The target is a helix-turn-helix type 11 domain-containing protein from Ligilactobacillus.

Target sequence: MTINGIPTTDKHIIAIYNLLLNATLEKPIRTSFLKAATGLNERTIRDRINRLVFDYGIPAGTTRTQNAGYFIAKTEEELKAIYLPILAQGKEELRRVSKLKENFTNWNKEEQ

Starting antibody Fv, with heavy chain (HC) and light chain (LC) each numbered sequentially: VH: QVQLVQSGAEVKKPGASVKVSCKAFGYTPGLEFIHWVRQAPGQGLEWVGWIYLEADVTVYAQKFQGRVTMTRDTSISTAYMELSRLRSDDTAVYYCARQIIRGDLFGLQYWGQGTMVTVSS VL: DIQMTQSPSSVSASVGDRVTIACQASQSIKSDLNWYQQRPGKAPQLLIYKASSLYSGVPSRFSGSGSGTDFTLTINSLQPEDFATYYCQQDLNIPLTFGGGTKLEIK

In silico complex, binder last:
Amino acid sequence: MTINGIPTTDKHIIAIYNLLLNATLEKPIRTSFLKAATGLNERTIRDRINRLVFDYGIPAGTTRTQNAGYFIAKTEEELKAIYLPILAQGKEELRRVSKLKENFTNWNKEEQ
Amino acid sequence: QVQLVQSGAEVKKPGASVKVSCKAFGYTPGLEFIHWVRQAPGQGLEWVGWIYLEADVTVYAQKFQGRVTMTRDTSISTAYMELSRLRSDDTAVYYCARQIIRGDLFGLQYWGQGTMVTVSS
Amino acid sequence: DIQMTQSPSSVSASVGDRVTIACQASQSIKSDLNWYQQRPGKAPQLLIYKASSLYSGVPSRFSGSGSGTDFTLTINSLQPEDFATYYCQQDLNIPLTFGGGTKLEIK
Repeated sequence: MTINGIPTTDKHIIAIYNLLLNATLEKPIRTSFLKAATGLNERTIRDRINRLVFDYGIPAGTTRTQNAGYFIAKTEEELKAIYLPILAQGKEELRRVSKLKENFTNWNKEEQ
Repeated sequence: QVQLVQSGAEVKKPGASVKVSCKAFGYTPGLEFIHWVRQAPGQGLEWVGWIYLEADVTVYAQKFQGRVTMTRDTSISTAYMELSRLRSDDTAVYYCARQIIRGDLFGLQYWGQGTMVTVSS
Repeated sequence: DIQMTQSPSSVSASVGDRVTIACQASQSIKSDLNWYQQRPGKAPQLLIYKASSLYSGVPSRFSGSGSGTDFTLTINSLQPEDFATYYCQQDLNIPLTFGGGTKLEIK
């Protein structure tokens, strides 16, 4: 299977990606649902989301709260909801935000 | 060509405020910030803080917290730094510097010419 | 706060010399170190980022090395335009902090 044109055999990344495809800021996929659907702990789910961002070019994320869910950003408003809260959290988060902005531009260009 | 042009020199009394402007020319895609760095005469460089140009997100060095305010006007591509309750030891050249984060490049790439702020009674 | 210590504070050298400037961090900063050149009366200019990566347009006679706490900037075959003050700067943690500078003077 490919995600954004990149081959993968990781069944957990594939499952998480497919669950996120229709998620939005208004209707996110909750962490509890991802845990139940995949059998993964929260740390591993975050790792797989991180790999979707860095390795597969997906502008995926969550808001800062523990109870917020995950989604793929479709609008600038959705993207800012992911990254504005993390701009001041440190260098690793700045690297993530830079990647999210690149991914957002490329991912949503294809839907037009 | 990315260029930063700052407002002119200022002479202030202790207790006053100063507002320095930094006009950014040229657009570069990516995640970018305007940093402010000062240099007292004959001294090294001291970081004051940064502002994100696309939203009102700022970070200040703790030393300046409560006395510095960084703002922006995106319609004219201009960032501002205001420093209040000035003291003689605030006398310095104040630089704005543009950071465009890409991969491992986190350095301050483009610098304004500097604005001398002199605080004397 | 991460303290950055540069040595020497000044160095005298001749055109064509090889010069090495040291920078030490008070705690590990991994490779998150930048080097700047400041000519008299001018703004600083970025030379090196991520300890060893040469910024665009910087002559290849400049090189950086090190990781953790100990870093060096090396200038091979010193040129007249290289007489300036050099600053290291860490960007791992806020506040961003600079070394005290090393003034490179003509002998």

All structures and binding effects here are computational predictions, and none comes from experiment.

## Candidate 1

HC I101 rests against target L94 and forms a backbone hydrogen bond with target S98. What follows from I to F at position 101?

The modelled interface deteriorates, so the starting design remains the incumbent. The ring touches target L94, R95 and S98, but the hydrogen bond disappears, as does the packing of HC L31 with target L94 and HC F106 with target R95. The larger side chain probably displaces its neighbours.

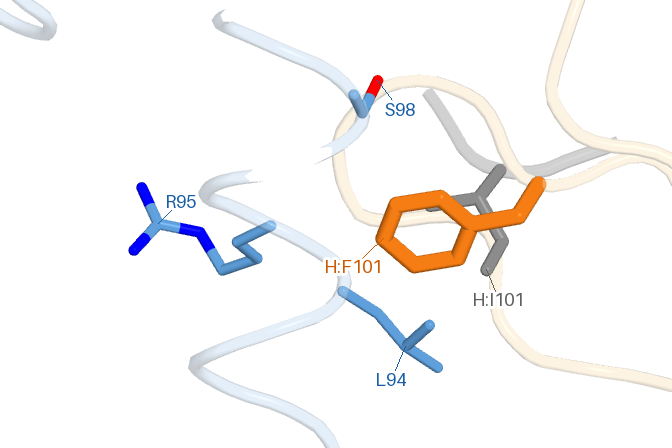
HC I to F at position 101, with the old side chain gray, the new one orange, and target L94, R95 and S98 blue. Dashes in these pictures mark polar contacts in a single prediction; the discussion ignores those that don't recur across predictions.

## Candidate 2

HC Y52 lies against target Y83, L84 and L87 and hydrogen-bonds to target Y83 and K101. How does D, in a Y to D substitution at position 52, compare?

The substitution is strongly disfavored by the calculation, and no reliable binding pose emerges. A short, charged side chain presumably cannot cover the hydrophobic patch beneath the ring.

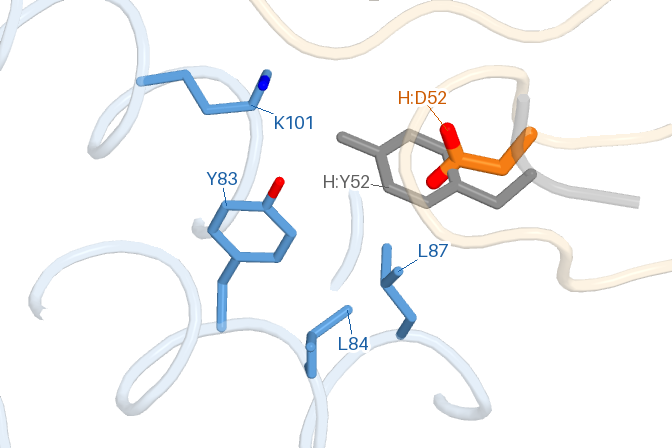
HC Y to D at position 52, with target Y83, L84, L87 and K101.

## Candidate 3

Glutamate reaches one carbon farther than aspartate. With the same tyrosine contacts in play, what does HC Y to E at position 52 do?

This candidate is predicted to bind much more weakly than the incumbent. Its placement is uncertain, but extra reach seems no replacement for an aromatic surface, even with the positive target K101 nearby.

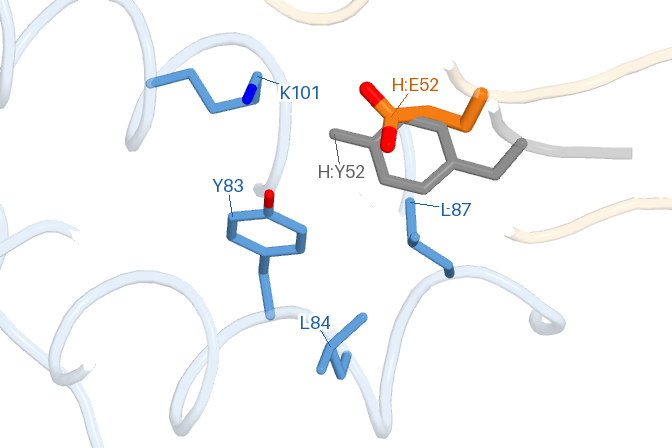
HC Y to E at position 52, beside target Y83, L84, L87 and K101.

## Candidate 4

HC G30 only grazes target K101. What is the effect of G to L at position 30?

The modelled interface improves, and this candidate becomes the incumbent. Leucine likewise just brushes target K101, while HC Y52 loses its hydrogen bond to that residue, so the contacts do not explain the gain. Replacing a flexible glycine may steady the loop.

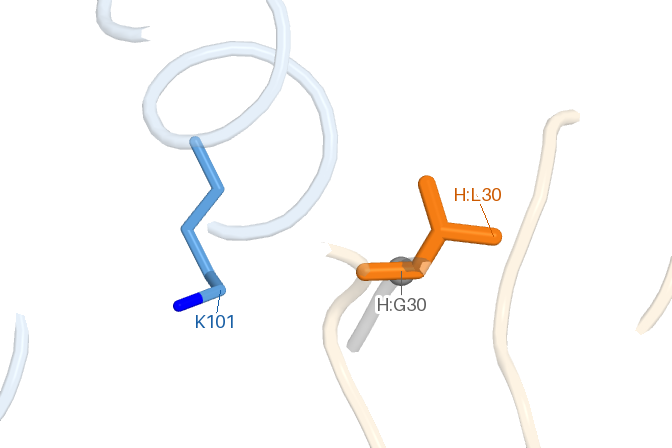
HC G to L at position 30, near target K101.

## Candidate 5

In the incumbent, HC L31 nestles against target V97, S98 and K101. How does L to V at position 31 fare?

It is far inferior by the score, and the complex cannot be modelled with confidence. Valine is also hydrophobic, but it is shorter and branches closer to the backbone, so it may fail to reach the target helix.

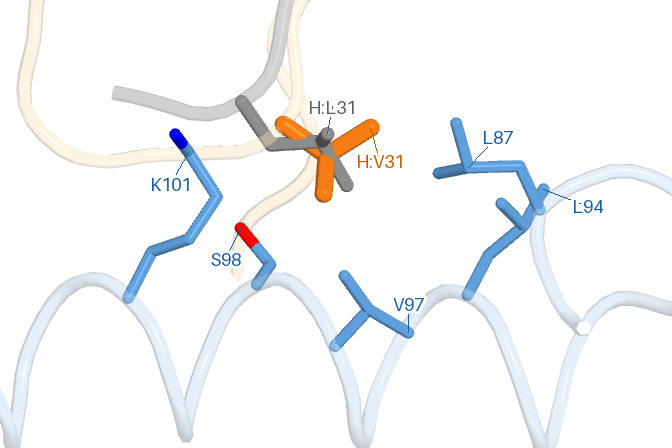
HC L to V at position 31, with target L87, L94, V97, S98 and K101.

## Candidate 6

HC Y52 now hydrogen-bonds to target Y83 and still covers target Y83, L84 and L87. What happens with Y to N at position 52?

The substitution is predicted to destabilize the complex greatly, leaving no trustworthy pose. Since neutral asparagine shares the fate of both acids, the common problem is probably loss of the large ring more than added charge.

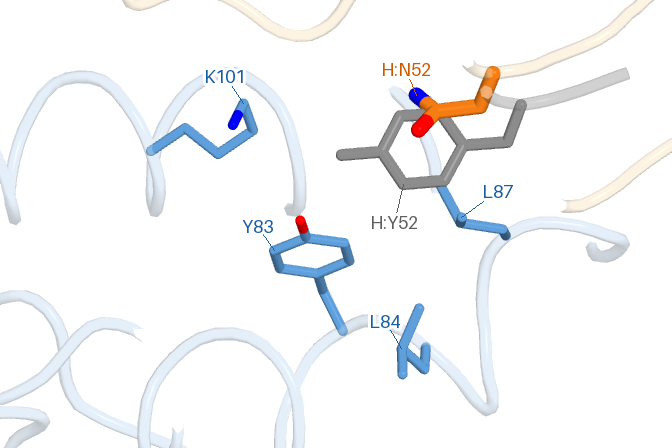
HC Y to N at position 52, with target Y83, L84, L87 and K101.

## Candidate 7

HC G107 has no persistent contact with the target. Does G to A at position 107 matter?

It does: the candidate is predicted to bind more weakly. HC P29 gains contacts with target E102 and T105, and HC L30 with target E102. However, HC W50 leaves target L87 and A88, and HC V59 leaves target A88. Alanine itself stays off the target, so its methyl group may act by shifting the loop and tilting the antibody.

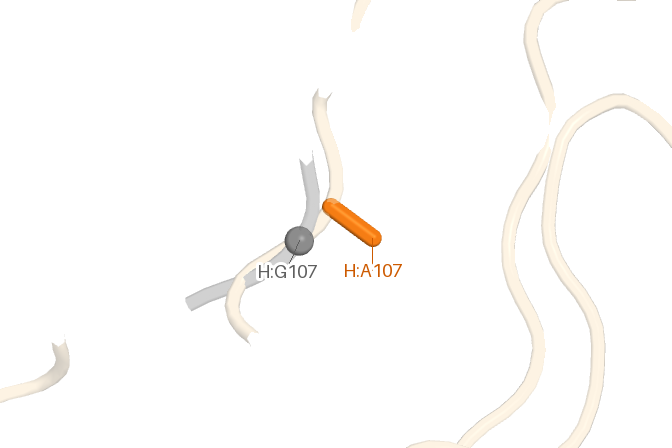
HC G to A at position 107, with no target residue close enough to draw.

## Candidate 8

HC P29 makes only glancing contact with target K101. What comes of P to N at position 29?

The two designs are about level by the score, and the incumbent stays. Asparagine skims target K101 and T105, which suggests a peripheral position where neither side chain contributes much.

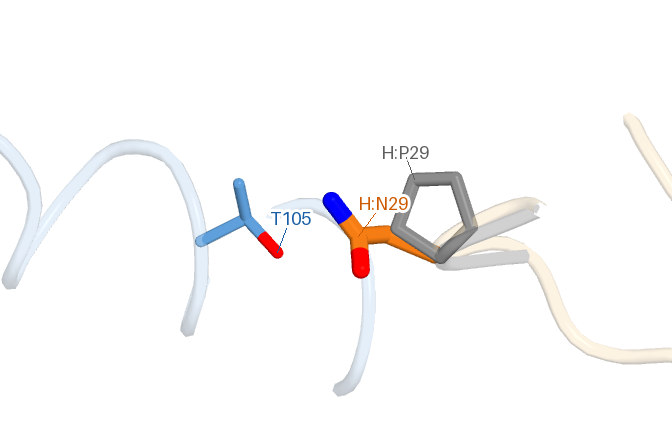
HC P to N at position 29, near target T105.

## Candidate 9

HC A55 sits against target L84. How does the complex respond to A to I at position 55?

The modelled interface deteriorates sharply, and no dependable pose is found. Alanine probably fills the available space already, leaving too little room for a branched side chain.

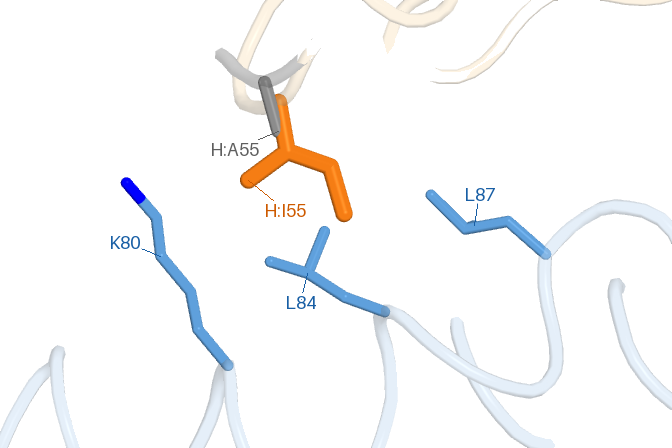
HC A to I at position 55, overlaid on the incumbent's pose with target K80, L84 and L87.

## Candidate 10

LC D32 both packs against target K91 and forms a salt bridge with it. What does D to Q at position 32 bring?

The candidate is predicted to bind far more weakly. Glutamine keeps the packing but offers a neutral hydrogen bond in place of the salt bridge. Elsewhere, HC L31 gains packing with target L87 and HC I101 with target S98, while HC V59 loses target A88. The missing charge pair is the likeliest cost.

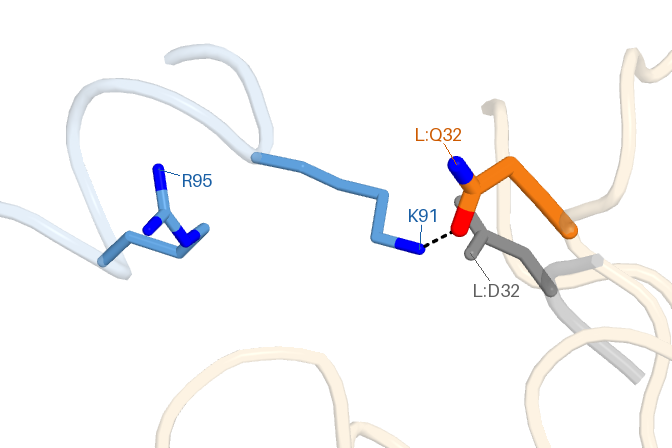
LC D to Q at position 32, with target K91 and R95.

## Candidate 11

HC F33 contacts target L87 and L94. How does F to L at position 33 compare?

It is favored by the calculation and joins HC L30 in the new incumbent. Leucine retains only target L94, which HC F106 stops touching. Meanwhile HC L31 picks up target L87, HC P29 reaches target T105, and HC L30 meets target E102. The smaller side chain may let this whole loop settle closer to the helix.

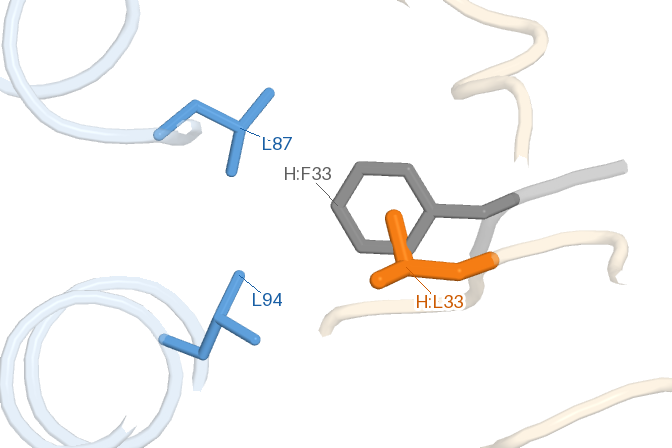
HC F to L at position 33, beside target L87 and L94.

## Candidate 12

LC D91 also forms a salt bridge with target K91. What results from LC D to Q at position 91?

The calculation strongly disfavors it and gives no reliable arrangement of the complex. As at LC position 32, an amide apparently cannot stand in for the negative charge facing this lysine.

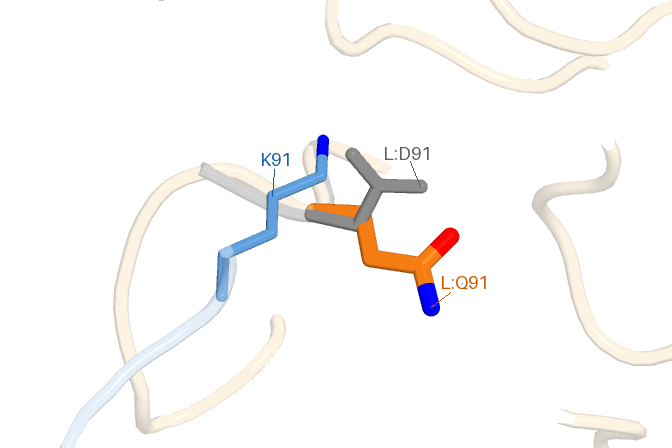
LC D to Q at position 91, overlaid on the incumbent's pose with target K91.

## Candidate 13

HC G103 makes a backbone hydrogen bond with target R95. What is expected of G to N at position 103?

It is predicted to destabilize the complex severely. The new contacts are uncertain, but the loop may need a backbone shape, or a close approach to the target, that glycine permits more readily.

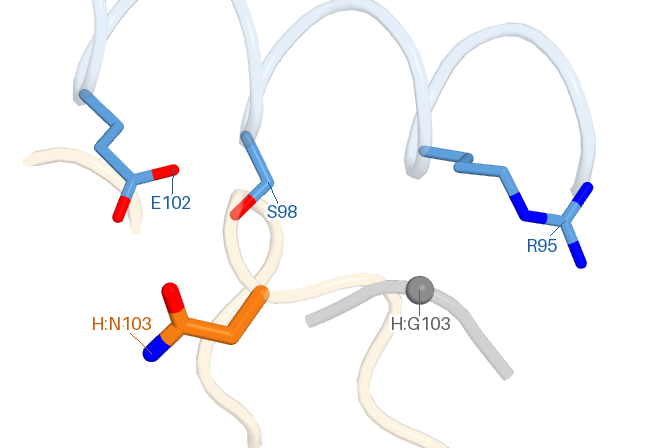
HC G to N at position 103, overlaid on the incumbent's pose with target R95, S98 and E102.

## Candidate 14

HC D56 makes no lasting target contact. What does D to P at position 56 change?

The candidate is predicted to bind more tightly and becomes the incumbent, keeping HC L30 and L33. Proline also stays off the target, though a hydrogen bond appears between the backbones of HC P29 and target E102. The benefit is probably indirect, perhaps a stiffening of the loop that presents HC Y52, A55 and V57.

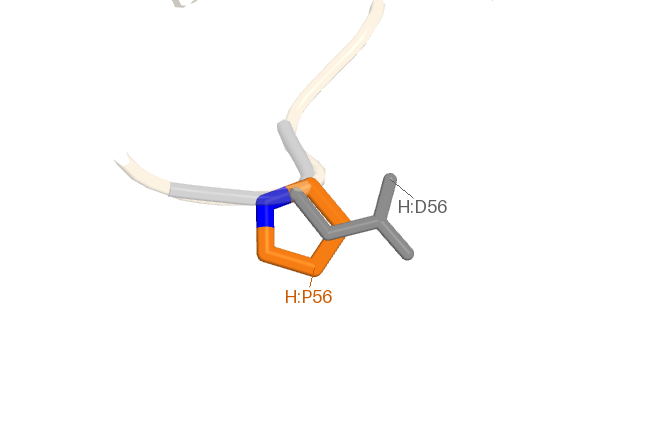
HC D to P at position 56, with no target residue near enough to show.

## Candidate 15

LC D32 retains its salt bridge with target K91 in this incumbent. How does D to Y at position 32 turn out?

By the score, it is far inferior. Tyrosine leans on target K91 without pairing with its charge. The backbone hydrogen bonds of HC P29 and G103 vanish, and HC L31 loses target K101. Together with the glutamine result, this points to a need for negative charge here.

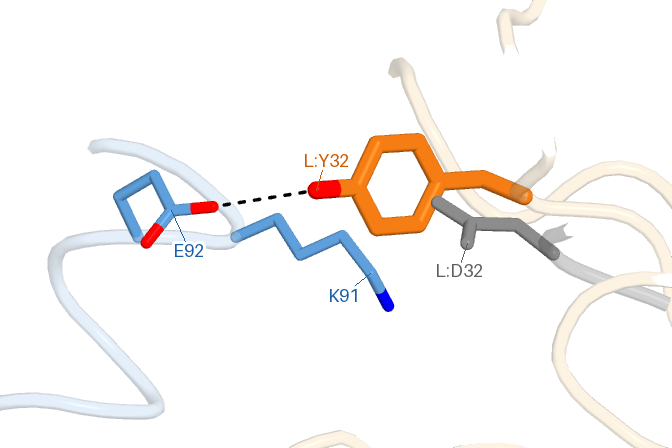
LC D to Y at position 32, with target K91 and E92.

## Candidate 16

HC I101 now touches target L94 and S98 and keeps its backbone hydrogen bond to the latter. What follows from I to Q at position 101?

Much weaker binding is predicted, with no well-defined pose. A polar amide is probably a poor partner for the hydrophobic target L94.

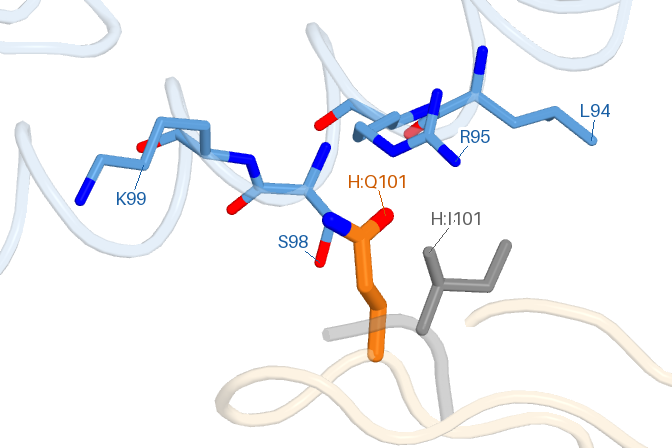
HC I to Q at position 101, overlaid on the incumbent's pose with target L94, R95, S98 and K99.

## Candidate 17

HC R102 lightly brushes target S98 and E102. What is the consequence of R to Y at position 102?

The calculation has no clear preference, so the incumbent is kept. Tyrosine makes the same faint contacts, while the backbone bond between HC P29 and target E102 is lost. Neither side chain appears to carry much of the interface.

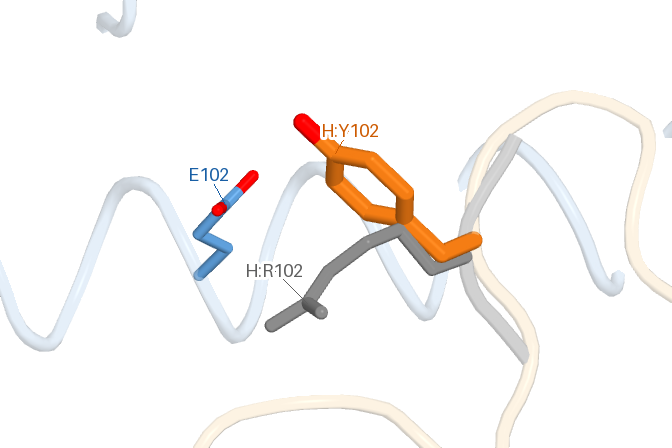
HC R to Y at position 102, near target E102.

## Candidate 18

HC I101 packs with target L94 and S98, with a backbone hydrogen bond to the serine. How does I to L at position 101 fare?

Predicted binding is essentially unchanged, and the incumbent stands. Leucine keeps the hydrogen bond but gives up the packing, and HC P29 and L31 also lose contacts. Those losses make the tie hard to explain from contacts alone. Compared with phenylalanine and glutamine, leucine may be tolerated because it preserves both size and hydrophobicity.

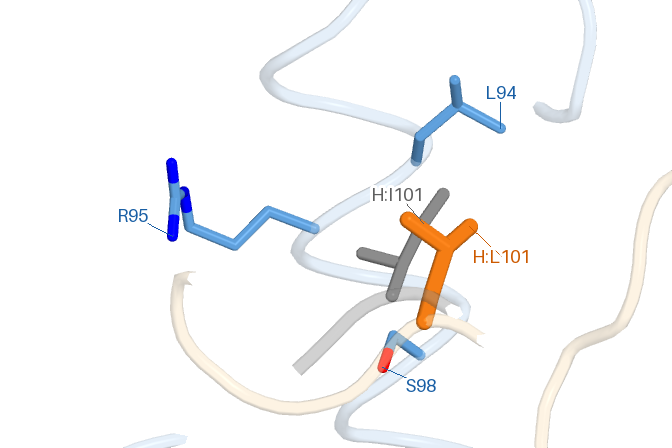
HC I to L at position 101, with target L94, R95 and S98.

## The resulting design

The best design overall combines three HC substitutions: G to L at position 30, F to L at position 33, and D to P at position 56. It is far superior to the start by the score, and its interface is modelled with confidence.

Its sequence: VH: QVQLVQSGAEVKKPGASVKVSCKAFGYTPLLELIHWVRQAPGQGLEWVGWIYLEAPVTVYAQKFQGRVTMTRDTSISTAYMELSRLRSDDTAVYYCARQIIRGDLFGLQYWGQGTMVTVSS VL: DIQMTQSPSSVSASVGDRVTIACQASQSIKSDLNWYQQRPGKAPQLLIYKASSLYSGVPSRFSGSGSGTDFTLTINSLQPEDFATYYCQQDLNIPLTFGGGTKLEIK

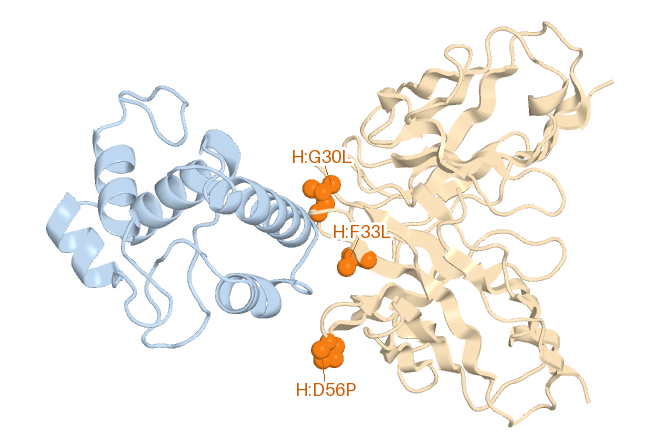
The whole final complex, with the target pale blue, the binder pale orange, and side chains that differ from the start as orange spheres.

## What this target wants

The predictions favor a binder that covers the helical hydrophobic strip of target Y83, L84, L87, A88, L94 and V97 with closely fitted side chains. That means aromatic tyrosine at HC 52, leucine at HC 31 and 33, small alanine at HC 55, and isoleucine or leucine at HC 101. HC W50, V57 and V59 also cover the strip, but were not varied.

They also favor acids facing the target's basic residues, most clearly LC D32 and D91 at target K91. HC D104 pairs with target R95 and HC E54 with target K101, though neither pair was tested. Leucine at HC 30 and proline at HC 56 are preferred, possibly for loop shape, while HC 29 and 102 each tolerate the one substitution tried.

The calculations argue against neutralizing either acid at target K91, replacing the glycines at HC 103 and 107, shortening HC L31, adding bulk at HC 55 or 101, and putting an acid or amide at HC 52 or an amide at HC 101.